Client: The target is RNA 2',3'-cyclic phosphodiesterase from Bacillota: MLIISERIGYMKYFIGIPVPYSYKNKIEMLRAEARFLTTEPHITLVPPPALPDDDSFIEKVVEVCKNTKRFKVRLDNLEQFGDRILYVGVKGPELIVLYDKIYEALNLEKEKRGYTPHLTVVKQRPRRPVDLETIRKKAEKRLSPYPEYTLNSIIVYRQPKEKFMYIPYMEIPFES

The starting minibinder is: MSVRIYDEADFLEYNLRLVLLFWAINGVPAEDEPENDDDGYTFTRSMTQEFIDEIERWRRERRQ

Predicted complex (target, then binder):
Amino acid sequence: MLIISERIGYMKYFIGIPVPYSYKNKIEMLRAEARFLTTEPHITLVPPPALPDDDSFIEKVVEVCKNTKRFKVRLDNLEQFGDRILYVGVKGPELIVLYDKIYEALNLEKEKRGYTPHLTVVKQRPRRPVDLETIRKKAEKRLSPYPEYTLNSIIVYRQPKEKFMYIPYMEIPFES
Amino acid sequence: MSVRIYDEADFLEYNLRLVLLFWAINGVPAEDEPENDDDGYTFTRSMTQEFIDEIERWRRERRQ
């Protein structure tokens, strides 16, 4: 009882879209070669700053997901945000619809430039720079072909403690 | 189909093993401060004991 109460005081979350296990592993291997370590590969739907520091959002997300039929998501091409982030592009019109519904249900401000779903491979870091050009060349060979898969759930990730990597906490399924 | 809650201790242990393996291969970073990014933080040597403590705390709470 007392130990559980102490944990309740730290509640940082984000909402992400799972990636097929085998593809996730390909990215993790590239990350190891790049000396890049962070939260498991995922596609962010709602980032940590957008969510409250409690679990009040979960019920609303469950309701949206109950009314969402499974749909296809396509990973498509290797891209970059400037010289900072190497990522795999993500396509799926229903994913944009899901983003809109969740942001509306949570009363969140949408991104001004629009939602650009992406699957981060590696990011630049100030103290341990990543050679993005070298990693990009390896990724072009290893991450192709880009899969299409059926999305039937989303994942709530939780940060166990400040400065920790986020971990899967809860899977919220779509309508069967 | 209902919401599924994961056993977080398993993921914490996996992440700790991944960090330790990474450091065994690449060496422990000279800098002791984490790097912040959009999806969380890069783990540092000084944080390893905190990570272990959190795993033990989570498992203790689960047993109760």
């Amino acid at each position: 009882m007392l130990i559980i109460s102490e944990r309740i005081g730290y509640m940082k979350y984000f909402i992400g879209i799972p990636v097929p296990y085998s593809y996730k592993n390909k990215i993790e291997m590239l990350r190891a070669e790049a000396r890049f370590l962070t939260t498991e590969p995922h596609i962010t739907l709602v980032p940590p700053p957008a969510l409250p520091d409690d679990d009040s959002f979960i019920e609303k997300v469950v309701e949206v997901c109950k009314n969402t039929k499974r749909f296809k998501v396509r990973l498509d091409n290797l891209e970059q945000f400037g010289d900072r982030i190497l990522y795999v592009g993500v396509k799926g019109p229903e994913l944009i619809v899901l983003y809109d519904k969740i942001y509306e249900a949570l009363n969140l401000e949408k991104e001004k430039r629009g939602y650009t779903p992406h699957l981060t491979v590696v990011k630049q870091r100030p103290r341990r720079p990543v050679d993005l050009e070298t990693i990009r060349k390896k990724a072009e060979k290893r991450l192709s072909p880009y899969p299409e898969y059926t999305l039937n759930s989303i994942i709530v990730y939780r940060q166990p403690k400040e400065k920790f990597m986020y971990i899967p906490y809860m899977e919220i399924p779509f309508e069967s | 189909m209902s919401v599924r809650i994961y056993d977080e201790a398993d993921f914490l242990e996996y992440n700790l093993r991944l960090v330790l393996l990474f450091w065994a291969i690449n060496g422990v970073p000279a800098e002791d401060e984490p790097e912040n990014d959009d999806d969380g933080y890069t783990f540092t040597r000084s944080m390893t004991q905190e990570f272990i403590d959190e795993i033990e705390r989570w498992r203790r709470e689960r047993r109760q």

Consultant: Every structure and outcome here reflects how a prediction model sees the interface, and none is a laboratory measurement.

Client: The first variant changes binder Glu8 to Pro and Glu54 to Leu. Glu8, in helix 1, forms a salt bridge with target Arg158 and touches Ile167 and Tyr169. Glu54, in helix 2, rests on target Phe164. Which binds more strongly, the variant or the start?

Consultant: Neither; they are predicted to be equivalent, so the start remains the working design. Pro8 makes no lasting contact, while Leu54 meets target Pro160 and binder Thr42 reaches target Arg128. Losses and gains may cancel, but the replacements cannot be judged separately.

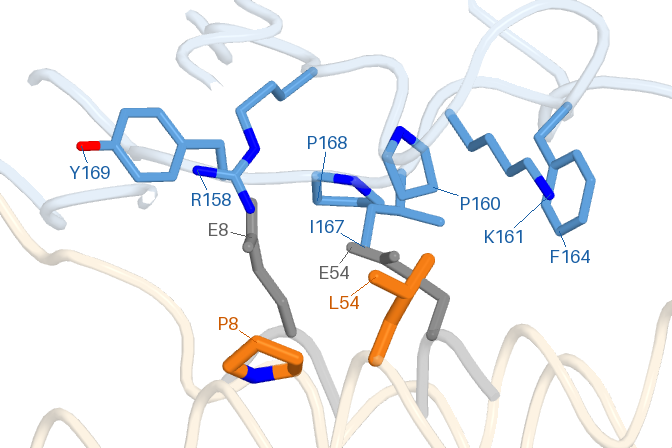
Glu8 to Pro and Glu54 to Leu near target Arg158, Pro160 and Phe164, with old side chains gray, new ones orange and target residues blue. Only one of the repeated predictions is pictured each time, with dashes for its possible hydrogen bonds; the description keeps to bonds found in a majority of the models.

Client: Binder Phe51, in helix 2, lies against target Phe164. Give me a call on Phe51 to Glu: keep, cut or indifferent?

Consultant: Cut; predicted binding worsens. The variant cannot be placed reliably on the target, so its contacts are unknown. A charged carboxylate probably suits this hydrophobic spot poorly.

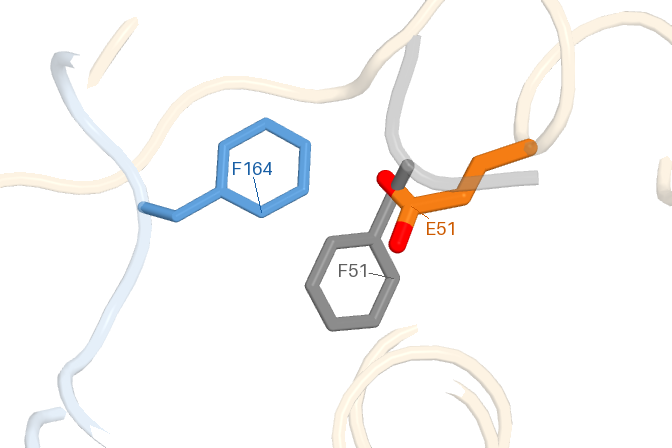
Phe51 to Glu beside target Phe164, with the variant overlaid on the working design's pose.

Client: Binder Ser2, in the opening loop, only grazes target Pro173. Does Ser2 to Val lose affinity?

Consultant: No, predicted affinity is preserved, and Ser2 stays. Valine brushes target Glu171 and Pro173, and binder Met1 gains contacts with target Cys65 and Lys66. The position seems too peripheral to matter much.

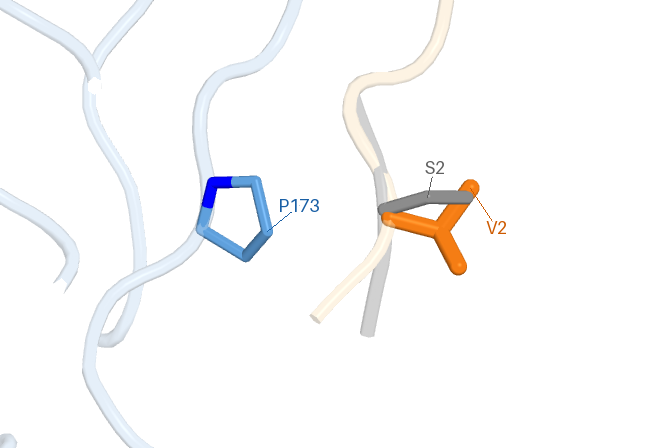
Ser2 to Val beside target Pro173.

Client: Binder Phe22, in helix 1, touches target Ala32 and Arg35, and binder Phe43, in the long loop between the helices, touches target Phe164. With Phe22 to His and Phe43 to Tyr together, would the binder lose grip?

Consultant: No, its modelled grip tightens greatly, and this becomes the working design. His22 sits against target Ala32, Phe36 and Leu37. Tyr43 contacts target Leu37 and Met165 and hydrogen bonds to the Met165 backbone. Both replacements keep a ring while adding polar atoms, which may suit a surface mixing hydrophobic side chains with accessible backbone. Since they come together, neither gets sole credit.

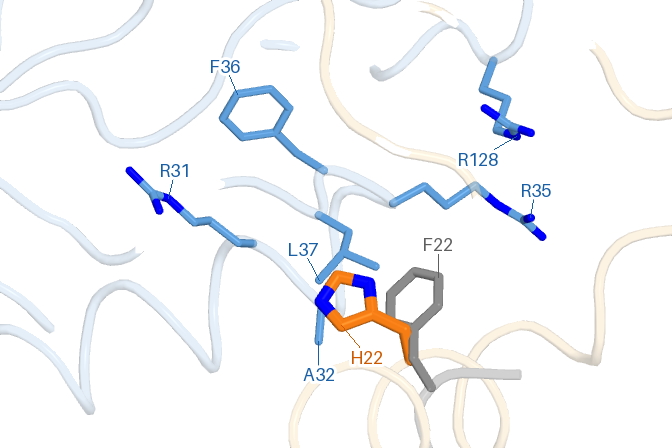
Phe22 to His near target Ala32, Arg35, Phe36 and Leu37.

Client: Binder Glu50, in helix 2, pairs with target Lys161 and leans on Phe164. How does Glu50 to Ile rank against the working design?

Consultant: The working design is predicted to bind far more strongly. Ile50 still touches target Phe164, but the salt bridge disappears and the binder shifts on the target. The charge may help hold it in position, which isoleucine cannot do in the same way.

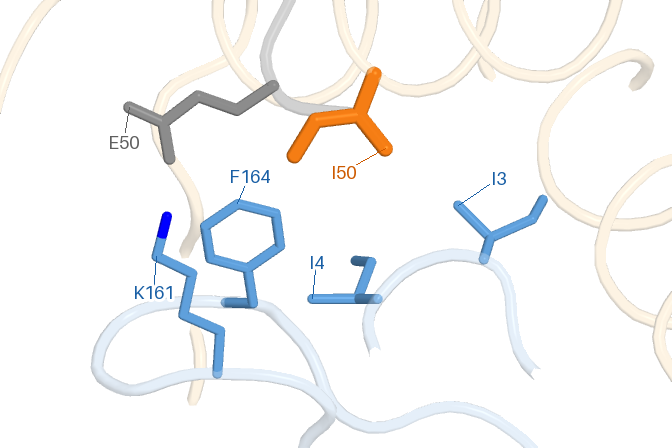
Glu50 to Ile near target Lys161 and Phe164.

Client: Binder Trp58, also in helix 2, has no consistent contact with the target. Keep or cut Trp58 to Leu?

Consultant: Keep; computed binding improves, and Leu58 joins the working design. Leucine makes no consistent contact either, and binder Leu12 loses touch with target Pro160. The contacts do not explain the gain.

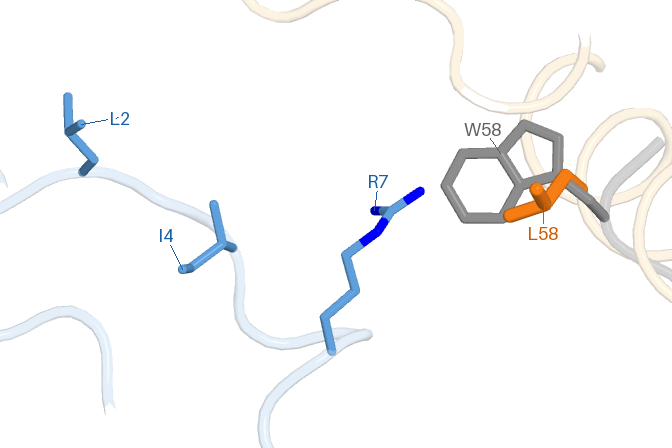
Trp58 to Leu with target Leu2, Ile4 and Arg7.

Client: Binder Phe11, in helix 1, rests on target Ile167 and Pro168. Does Phe11 to Val cost affinity?

Consultant: No, affinity is expected to hold, and the working design keeps Phe11. Valine reaches the same target residues, suggesting that a smaller hydrophobic side chain is enough for this patch.

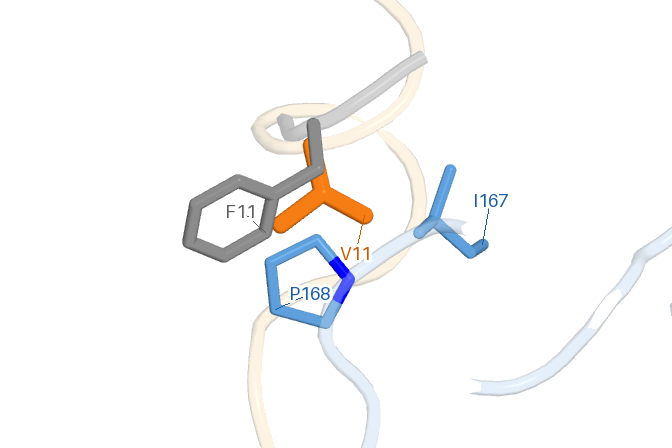
Phe11 to Val beside target Ile167 and Pro168.

Client: Binder Tyr6, in the opening loop, lies along target Ile155 and Pro168 through Glu171. It hydrogen bonds to target Glu171 and, backbone to backbone, to Tyr169. Would Tyr6 to Phe loosen the grip?

Consultant: No, the predicted grip stays the same, and Tyr6 remains. Phenylalanine preserves the packing and backbone bond but loses the hydrogen bond to target Glu171, which gains a salt bridge with binder Arg4. The hydroxyl looks dispensable.

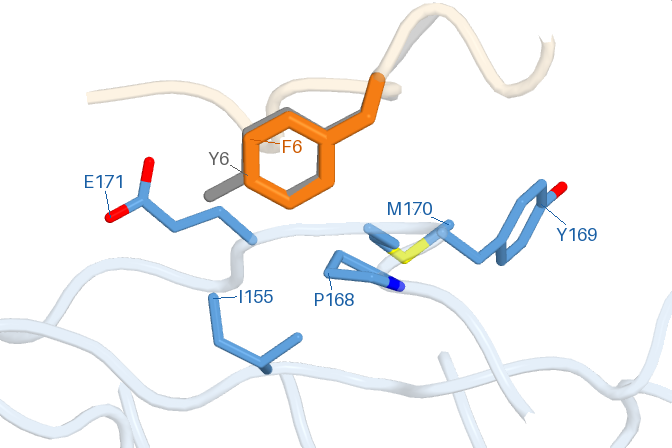
Tyr6 to Phe near target Ile155, Tyr169 and Glu171.

Client: Binder Val3, in the same loop, touches target Met170 and Ile172. Which binds more strongly, Val3 to Lys or the working design?

Consultant: They look equivalent in the predictions, so Val3 stays. Lysine still touches target Met170 and trades Ile172 for a salt bridge with Glu59. Its long hydrocarbon stem probably replaces some of valine's packing.

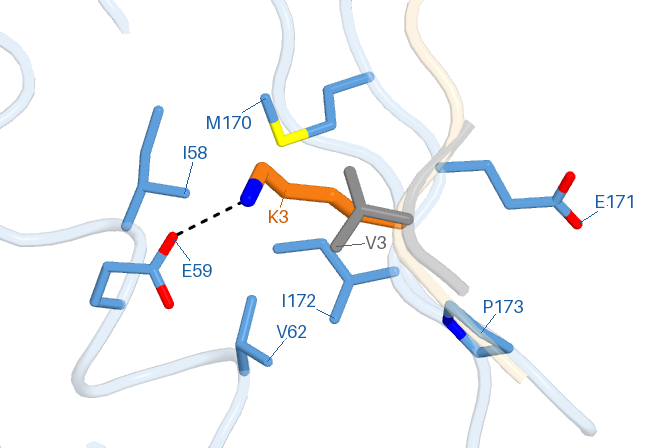
Val3 to Lys near target Glu59, Met170 and Ile172.

Client: Back at binder Ser2, with its glancing contact to target Pro173, what is your call on Ser2 to Phe?

Consultant: Indifferent; modelled binding is flat, and serine stays. Even this large ring only skims target Pro173. As with valine, the added hydrophobic surface apparently finds little to cover.

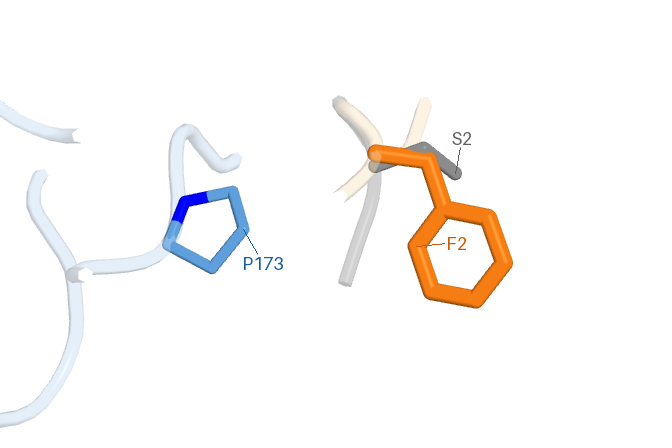
Ser2 to Phe beside target Pro173.

Client: Binder Asp37, in the long loop, lies against target Arg125. Does Asp37 to Tyr lose affinity?

Consultant: Yes, predicted affinity is lost, so Asp37 stays. Tyrosine finds no stable partner, and binder Asp39 and Tyr41 lose, respectively, packing with target Lys123 and a hydrogen bond to the Phe164 backbone. A bulky ring may unsettle this stretch of loop.

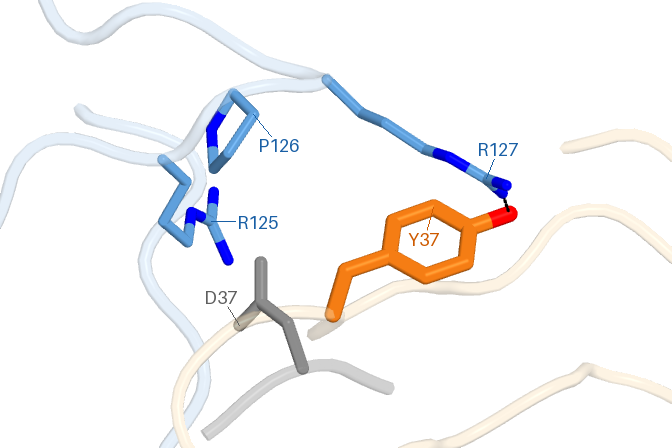
Asp37 to Tyr near target Arg125, Pro126 and Arg127.

Client: Binder Leu21, in helix 1, contacts target Met29 and Ala32. Would Leu21 to Arg weaken the grip?

Consultant: No, the computed grip is about the same, and Leu21 is retained. Arginine meets the same residues, plausibly using its carbon chain while its charged tip stays in water.

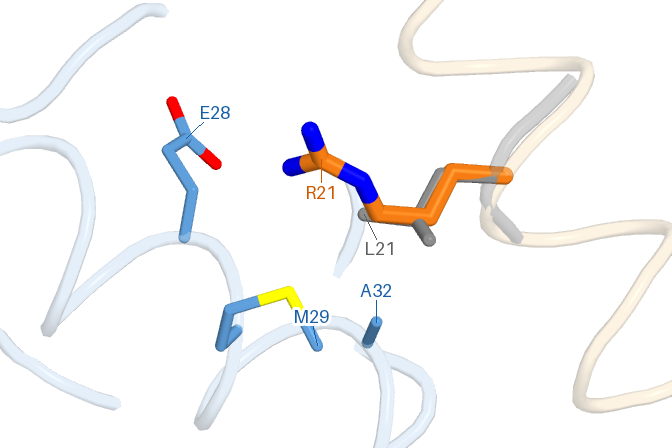
Leu21 to Arg near target Glu28, Met29 and Ala32.

Client: Binder Tyr43, in the long loop, sits on target Leu37 and Met165 and here hydrogen bonds to the backbones of Lys163 and Met165. Rank Tyr43 to Leu against the working design.

Consultant: The working design is predicted to bind more strongly and keeps Tyr43. Leucine holds only target Leu37, and binder Met47 loses contact with target Lys163 and Phe164. Tyrosine's reach and hydroxyl probably tie these target loops to the binder, though this does not show how much it contributes to the earlier paired gain.

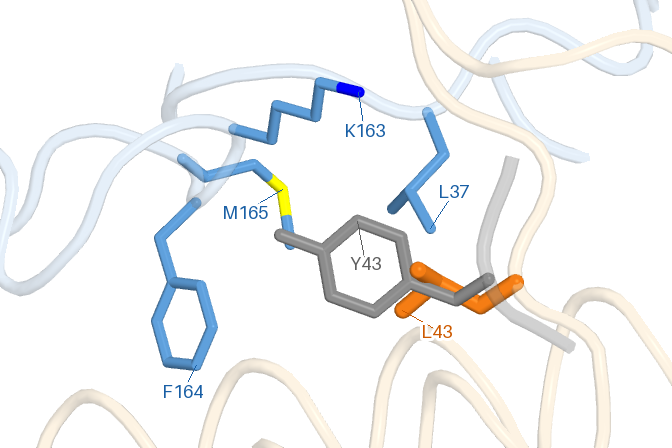
Tyr43 to Leu near target Leu37, Lys163 and Met165.

Client: Binder Phe51, in helix 2, now touches target Phe164 and Met165. Phe51 to Leu: keep, cut or indifferent?

Consultant: Keep; predicted binding improves, and Leu51 enters the working design. Leucine touches only target Phe164. Farther along the helix, binder Glu61 gains a salt bridge with target Arg7, although binder Arg57 also brings a like charge near it. Unlike glutamate, leucine stays hydrophobic, and its smaller size may let the helix settle better.

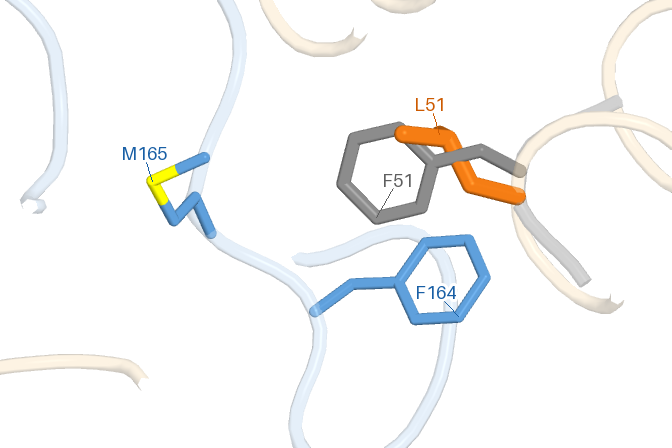
Phe51 to Leu beside target Phe164 and Met165.

Client: Binder Asp37 now forms a salt bridge from its loop to target Arg125, besides resting against it. Does Asp37 to Gln lose affinity?

Consultant: No, modelled affinity is preserved, and Asp37 stays. Glutamine contacts target Arg127 instead. The negative charge thus seems optional, and tyrosine's trouble is more likely its bulk or shape.

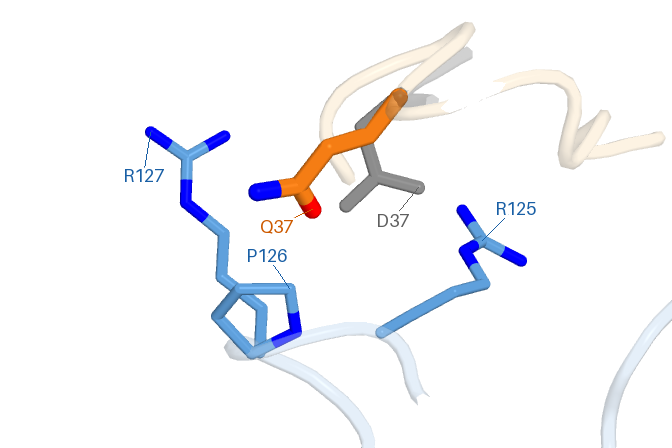
Asp37 to Gln near target Arg125 and Arg127.

Client: Binder Tyr6 still lies along the target strand, hydrogen bonded to Tyr169 and Glu171. Would Tyr6 to Phe lose grip in this working design?

Consultant: No, the expected grip again stays the same, and Tyr6 remains. Packing and the backbone bond persist, while target Glu171 again exchanges its hydrogen bond for a salt bridge with binder Arg4. The ring and backbone seem to do the work.

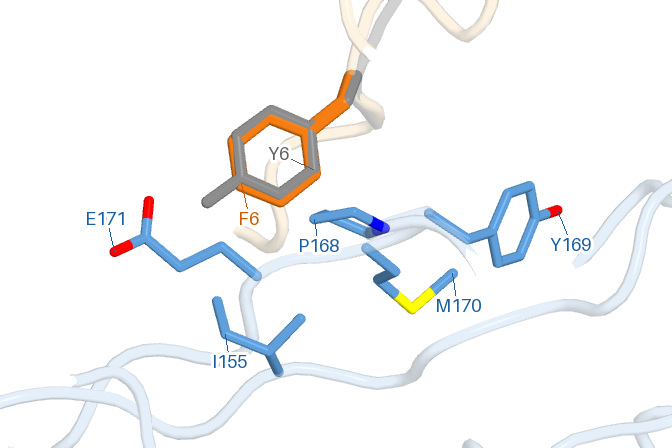
Tyr6 to Phe near target Pro168, Tyr169, Met170 and Glu171.

Client: Which design ranks best overall?

Consultant: The one carrying Phe22 to His, Phe43 to Tyr, Phe51 to Leu and Trp58 to Leu, which is predicted to bind far better than the start: MSVRIYDEADFLEYNLRLVLLHWAINGVPAEDEPENDDDGYTYTRSMTQELIDEIERLRRERRQ

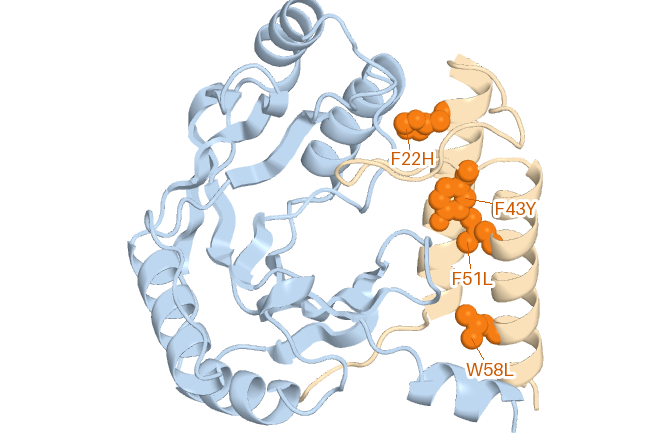
The whole final complex, with the target pale blue, the binder pale orange and side chains that differ from the start as orange spheres.

Client: What does this target want from a binder?

Consultant: The predictions favor a close fit around the target loop from Lys161 to Met165. On the binder, that means tyrosine at 43 for packing and backbone hydrogen bonding, glutamate at 50, and a moderately sized hydrophobic residue, leucine, at 51. They also favor His22 against target Ala32, Phe36 and Leu37, at least alongside Tyr43, and leucine over tryptophan at 58, for unclear reasons.

Along the target strand from Ile167 to Glu171, the modelled interface uses backbone pairing and hydrophobic packing, accepting tyrosine or phenylalanine at binder position 6 and phenylalanine or valine at 11. Binder positions 2, 3 and 21 tolerate the replacements tried, and 37 accepts aspartate or glutamine facing the target's arginine-rich loop. The predictions argue against a bulky ring at 37, leucine at 43, isoleucine at 50 and a negative charge at 51.